# Shaping a nanobody against CheW

Our starting design was a 114-residue nanobody directed at the clostridial chemotaxis protein CheW.

Target: MKEIQVVAFNLAKEEYAIDILAVQEIIRPTAITRVPKAPSYIEGVINLRGNVVPVVNLRHRFGLKEEEQTETSRVIILIINDMKIGITVDNVTEVIRIKEEDIEVPDLSDSLDQRFVQGVGKYNGRLLLLLDLEEILELTT

Starting nanobody: DVQLQESGGGLVQAGGSLRLSCAASGSISRFNMMGWWRQAPGKEREFVARIDQEGRTDLADSVKGRFTISIDSAENTLALQMNRLKPEDTAVYYCFALDKDTYWGQGTQVTVSS

Predicted structure:
Amino acid sequence: MKEIQVVAFNLAKEEYAIDILAVQEIIRPTAITRVPKAPSYIEGVINLRGNVVPVVNLRHRFGLKEEEQTETSRVIILIINDMKIGITVDNVTEVIRIKEEDIEVPDLSDSLDQRFVQGVGKYNGRLLLLLDLEEILELTT
Amino acid sequence: DVQLQESGGGLVQAGGSLRLSCAASGSISRFNMMGWWRQAPGKEREFVARIDQEGRTDLADSVKGRFTISIDSAENTLALQMNRLKPEDTAVYYCFALDKDTYWGQGTQVTVSS
């Protein structure tokens, strides 16, 4: 029985998940310094223990309505292809295991670019959109 | 507020062993995941090992077969057994714990001499 372990989080009305192997840490929001000429979905950069880390606004990336950060907001620090990138999320719900047999290929024709979602996981009556971080962050050729 | 404290670091000759421990201010059963990262001089912090509440482990390729991670429920500690140490294992080792947030210890120095 093969499982993947994911960090589950919310953006707006939906619950998403990312592979925990990509996650370095989850922090509370800190001051973001905007970067001139950055793509619109880049919120800016943060200082993480002396390292400059770009932060992606997933709401912008997904075409969702922007909202102000709250006390539940988090920044998930990712390591992908040896790069550190933060993503801002509305809240982290939990770390869970999803069996591969409970993951289905999505049909998301109108609401989200299908390339951003690698699967839909079922967990305790919840549906979690498993994200393709490399597609979302434009790290593929 | 969660506090993590590492212990067991020190100087050891190549080929030797060390056992690191990490104590938490409360019960470690509250965390979904615990583990170790390390940072060598001039390098980024890198993953070493992690373990979940069911005892499932994940280790970096560079330490597989040499390092063992475990939870000691009786002592309420996380442990990292490091065998056949190499000079490239020299680093500050950080304990971490994760629930909805990530918590880090202050780090313990491990130095492996040739």

All structures and binding outcomes here came from computation, with nothing measured at the bench. Residues are numbered sequentially along each chain, without an antibody numbering scheme.

The nanobody sat on a surface made largely of strands. Its CDR3 ran along target residues E25 and I26 and formed salt bridges with R28 and R74. CDR2 met L21, E3 and R97, while CDR1 touched V95. The framework joined in too, with the binder's W37 against the target's Q24 and I79, E44 reaching N51 and K84, and W104 on E25.

In each trial, mutations were made in the parent sequence, meaning the best nanobody so far, and judged against it.

## Trial 1: N32W/R50L/E54Y/D101W

We began with four mutations. Binder N32 had rested on target V95, R50 on L21, and E54 had grazed R97, while D101 paired with R28 and R74.

The variant was predicted to bind far less tightly than the parent sequence. No reliable pose emerged, so we could not read its contacts. Tryptophan cannot replace D101's salt bridges, but any of the four mutations could have contributed.

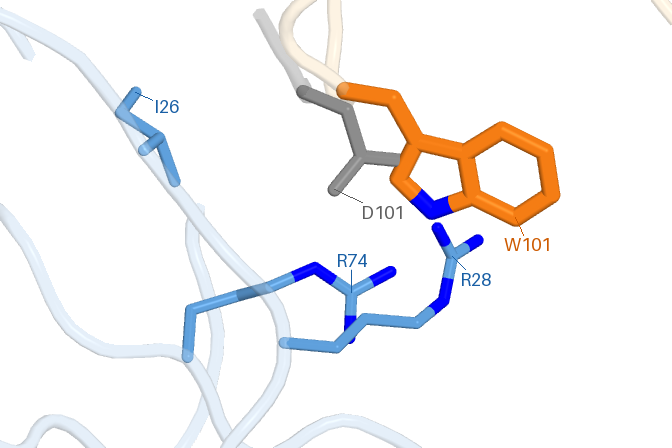
D101W near target I26, R28 and R74, with the variant overlaid on the earlier pose (old side chain gray, new one orange, target residues blue). Throughout, dashed lines are the polar contacts of just the one model drawn; the text goes by what most predictions agree on, which may be fewer bonds.

## Trial 2: R50V/R56Q/L98V/T102F

Binder R50 lay on target L21, and R56 paired with E3 while leaning on R97. L98 touched I26, and T102 touched E25 and hydrogen-bonded to the I26 backbone.

The modelled interaction was greatly weakened, and the binder could not be placed with confidence. Two positive charges and a hydroxyl went at once, so the cause remained open.

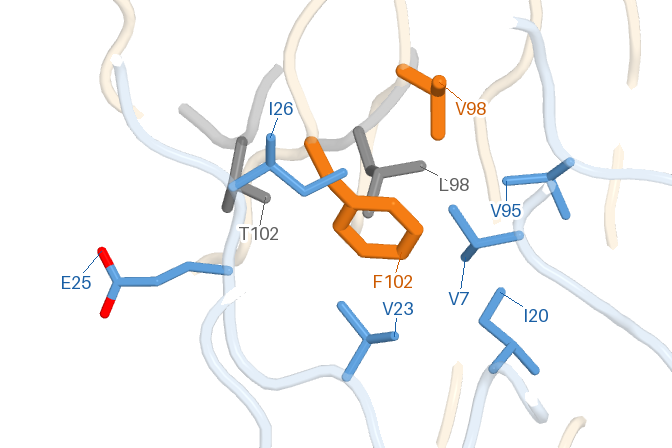
T102F and L98V among target V7, I20, V23, E25, I26 and V95.

## Trial 3: R56K

Here only R56 changed, the CDR2 residue that paired with target E3 and lay against the equally positive R97.

Put simply, the binder was expected to stick about as before, and the parent sequence stayed. Lysine remained against R97 but lost the bridge to E3, suggesting that this bridge was worth little.

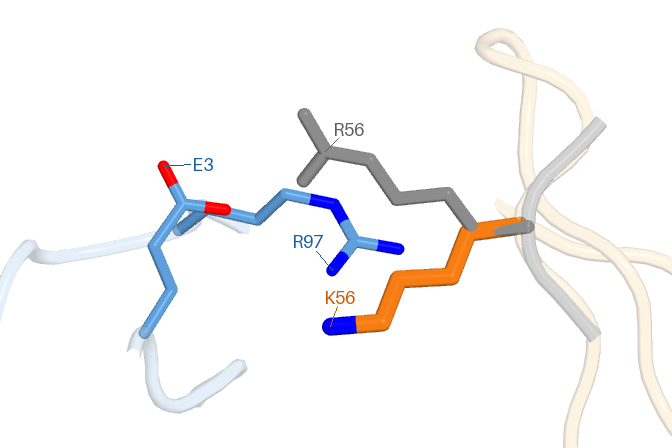
R56K beside target E3 and R97.

## Trial 4: R50K

We next swapped the arginine resting on target L21 for lysine, another positive residue.

Predicted binding was much weaker. Lysine still touched L21 and hydrogen-bonded to the backbone at L21 and V23, but the pose shifted. Binder W37 left target I79, and the salt bridges from D52 to R97 and R56 to E3 broke. Charge alone was apparently insufficient at position 50.

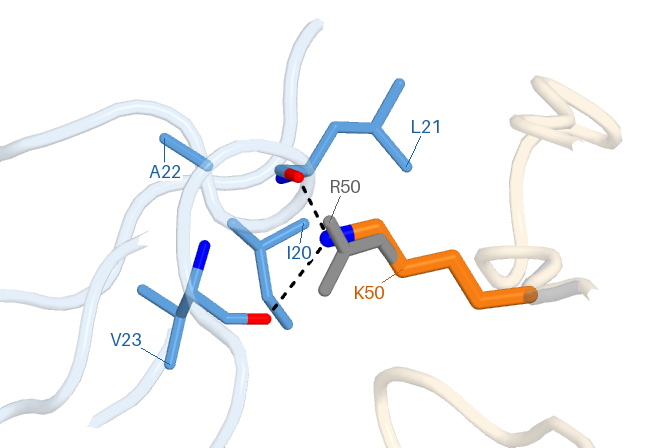
R50K near target I20, L21, A22 and V23, with the old binder overlaid on the new pose.

## Trial 5: R56W

Back at position 56, a large neutral ring replaced the arginine that contacted target E3 and R97.

Modelling suggested that the binder gained affinity, and R56W entered the parent sequence. Tryptophan settled on target L21, binder M33 reached I20, and R50 gained a hydrogen bond to the L21 backbone. The likely benefit was extra nonpolar packing, together with relief from the repulsion that both arginine and lysine faced beside R97.

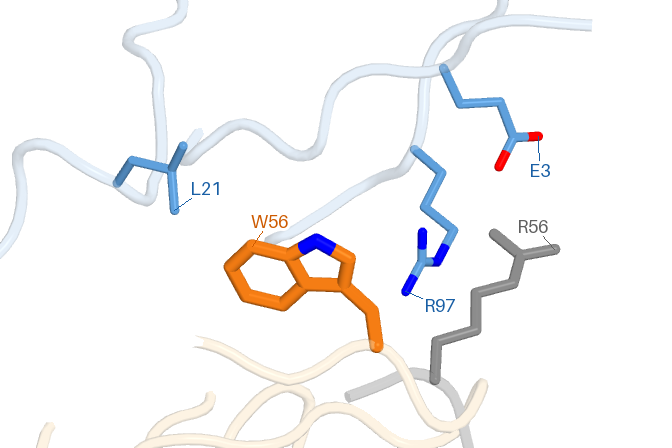
R56W with target E3, L21 and R97.

## Trial 6: L98K/D99E/K100R/D101P

We then turned to CDR3. L98 brushed target I20, V23 and V95, and D99 brushed I26 and V95. K100 lay on V92 and T93, and D101 paired with R74.

This variant was predicted to bind far worse, with no dependable pose. A charge among nonpolar residues and a proline in place of a salt bridge were both plausible causes, though neither was tested alone.

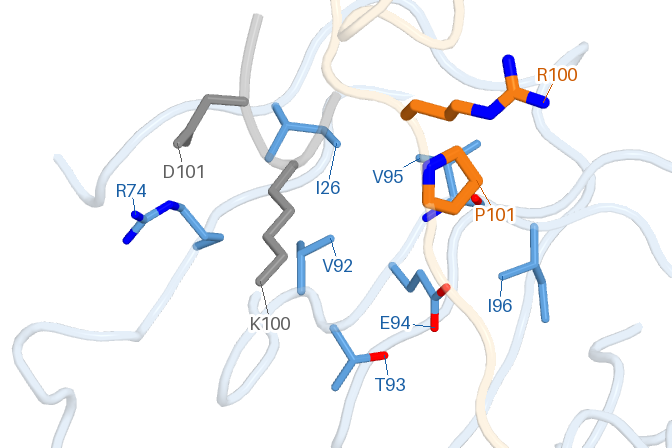
K100R and D101P near target I26, R74 and V92 through I96, with the variant overlaid on the earlier pose.

## Trial 7: R50I

Binder R50 now both touched target L21 and hydrogen-bonded to its backbone. Isoleucine offered a branched, nonpolar alternative.

The computed complex was much less tight than that of the parent sequence, and its arrangement was uncertain. A greasy side chain next to a leucine was evidently not enough, perhaps because it lacked arginine's reach and polar tip.

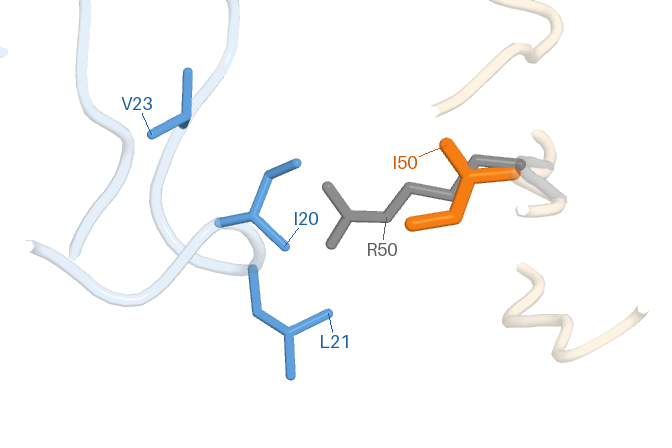
R50I near target I20, L21 and V23, with the variant overlaid on the earlier pose.

## Trial 8: R50M

Methionine, long and flexible but uncharged, took the place of the same arginine on target L21.

The predicted interaction was sharply weakened. Methionine lay on target Q5 and I20 in a shifted pose, and binder W37 lost Q24 and I79. Taken with lysine and isoleucine, this suggested that arginine's particular shape and hydrogen bonding helped keep the whole nanobody seated.

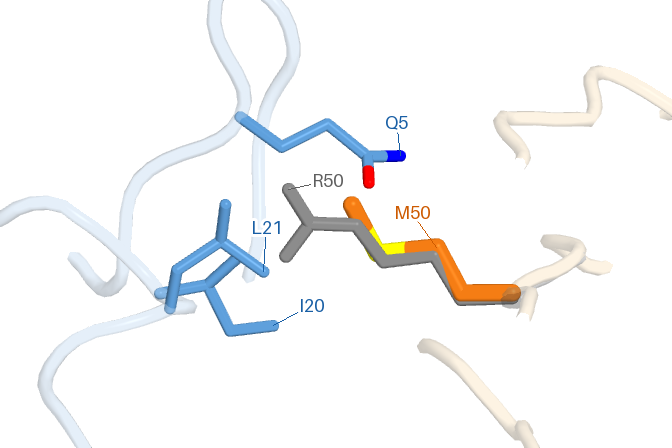
R50M near target Q5, I20 and L21, with the old binder overlaid on the new pose.

## Trial 9: M33N

In CDR1, M33 had been resting on target I20, and we made it smaller and polar.

The binder was expected to hold on about as tightly, so the mutation was not kept. Asparagine hydrogen-bonded to target Q5. Binder R50 and W56 left L21, while W56 found R97 and L98 found I26 and V95. Gains and losses seemingly balanced.

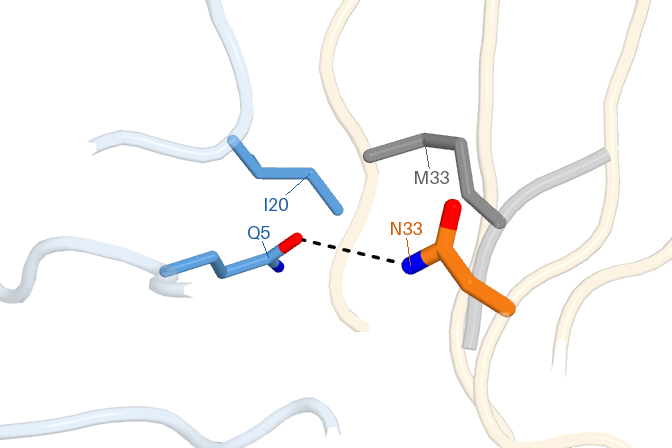
M33N beside target Q5 and I20.

## Trial 10: K100E

This mutation reversed the charge of the CDR3 lysine lying on target V92 and T93.

Binding was computed to be weaker. Glutamate only grazed target I26, R74 and V92, forming no salt bridge, and a few new contacts elsewhere did not compensate. Lost packing or an unwelcome charge, between the binder's own D99 and D101, might have been responsible.

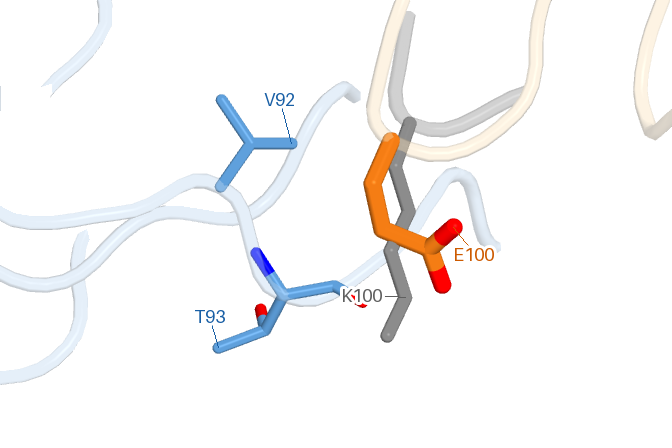
K100E beside target V92 and T93.

## Trial 11: N32T/D58N/K100M/T102V

Binder N32 touched target V95, D58 skimmed L21, and K100 lay on V92 and T93. T102 sat against E25, hydrogen-bonded to I26.

Modelling suggested a large loss of affinity and yielded no trustworthy pose. Valine resembles threonine in shape but lacks its hydroxyl, which made T102V a suspect, though three other mutations came with it.

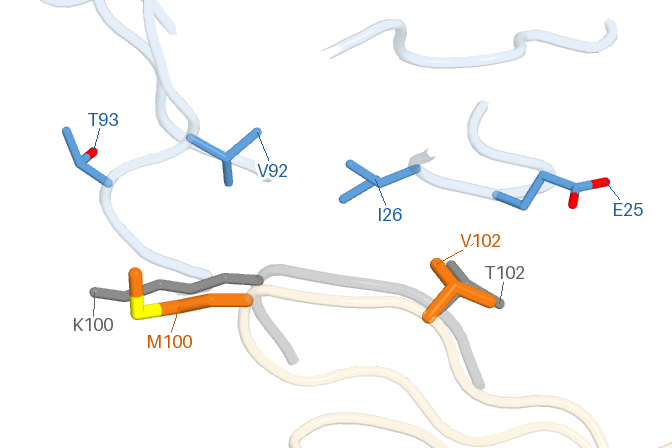
K100M and T102V near target E25, I26, V92 and T93, with the variant overlaid on the earlier pose.

## Trial 12: D101E

In the parent sequence, D101 paired only with target R74. Glutamate kept the charge and added one carbon.

The variant was predicted to bind better, and D101E joined R56W in the parent sequence. E101 formed salt bridges with both R28 and R74, probably thanks to its longer reach. Binder D52 also gained a hydrogen bond to target Q5 and L98 touched I26, while M33 left I20 and K100 left T93.

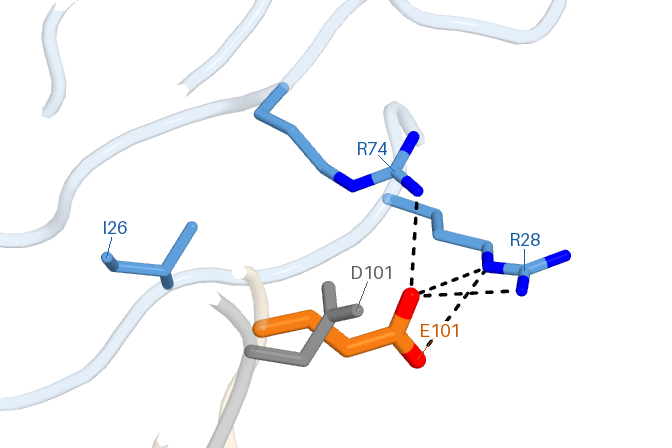
D101E with target I26, R28 and R74.

## Trial 13: K100G

Binder K100 now rested only on target V92, and glycine removed its side chain altogether.

The modelled complex was about as tight as before, and the parent sequence stood. Glycine made only glancing contacts, while binder E101 gained packing against target R28. Lysine thus seemed dispensable here, hinting that glutamate's earlier penalty had come from its charge.

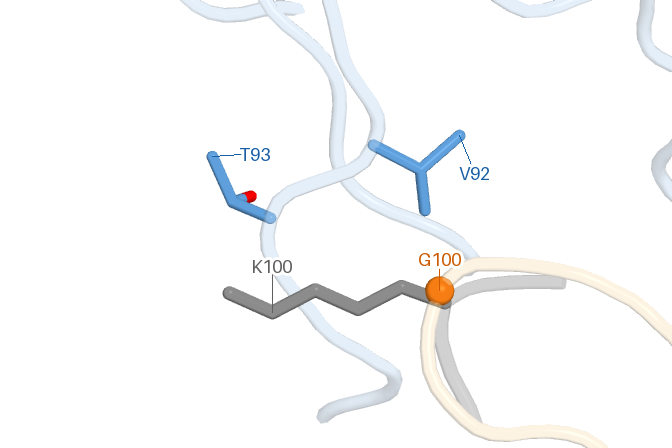
K100G beside target V92 and T93.

## Trial 14: S29L

S29, in CDR1, had no consistent contact with the target.

The predicted interaction was essentially preserved, and the mutation was not carried forward. Leucine made no lasting contact either, so its added nonpolar surface presumably had nothing to bury against.

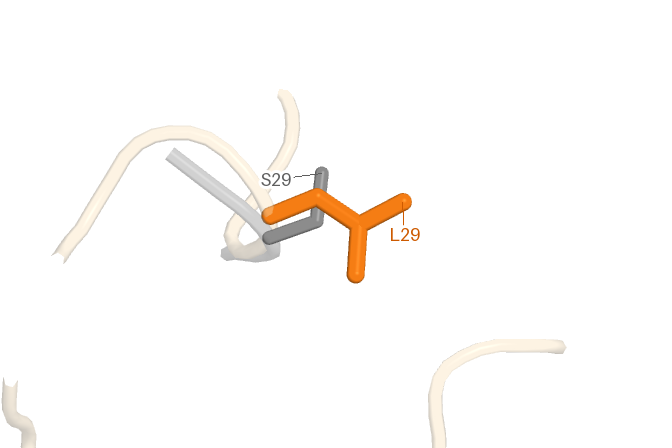
S29L, with no target residue close enough to be drawn.

## Trial 15: N32D/M33V/M34T/K100G

Binder N32 lay on target V95, M33 grazed Q5 and I20, M34 made no regular contact, and K100 touched V92.

The binder was expected to stick more tightly, and all four mutations were kept. D32 contacted target E94 and V95 and hydrogen-bonded to the V95 backbone. V33 and L98 also closed on V95, while T34 stayed clear of the target and R50 moved from L21 to I20. Since K100G alone had been neutral, a better CDR1 fit around V95 was the likely reason, though no single mutation could be credited.

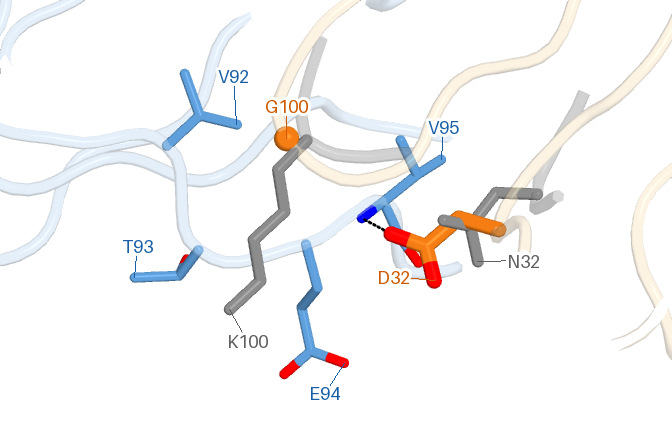
K100G and N32D near target V92, T93, E94 and V95.

## The design that emerged

The best design overall carried N32D/M33V/M34T/R56W/K100G/D101E. It was predicted to bind far better than the start, with a confidently modelled interface.

Final nanobody: DVQLQESGGGLVQAGGSLRLSCAASGSISRFDVTGWWRQAPGKEREFVARIDQEGWTDLADSVKGRFTISIDSAENTLALQMNRLKPEDTAVYYCFALDGETYWGQGTQVTVSS

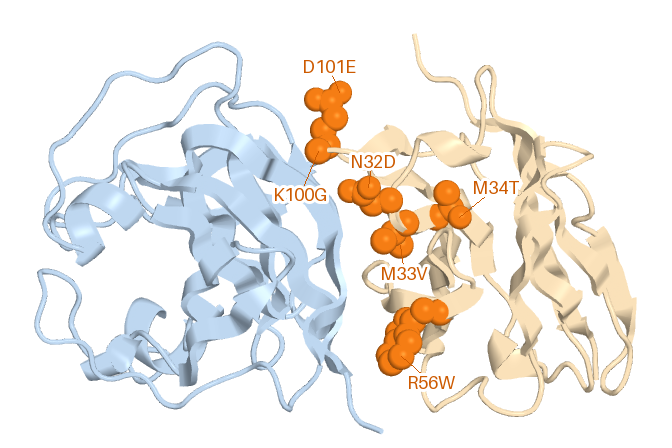
The final complex, with the target pale blue, the binder pale orange and side chains differing from the start as orange spheres.

## What this target wants

The predictions favored arginine at binder position 50, beside target I20 and L21. Every replacement tried alone fared much worse, although its modest final contacts did not fully explain why. At 56 they favored tryptophan, which ended up against target E3 and R97, with binder D52 and E54 supplying salt bridges to R97. At 101 they favored glutamate, long enough to engage both R28 and R74.

Around target V95, the favored combination was a backbone hydrogen bond from binder D32 and nonpolar packing from V33 and L98. Binder T102 held the I26 backbone, while W37, E44 and W104 supplied framework contacts, though none of these four was tested alone.

The predictions argued against replacing R50, keeping a positive charge at 56, or putting glutamate at 100, where glycine sufficed. They also gave reason for caution with combined mutations that strip the acid from 101 or the hydroxyl from 102.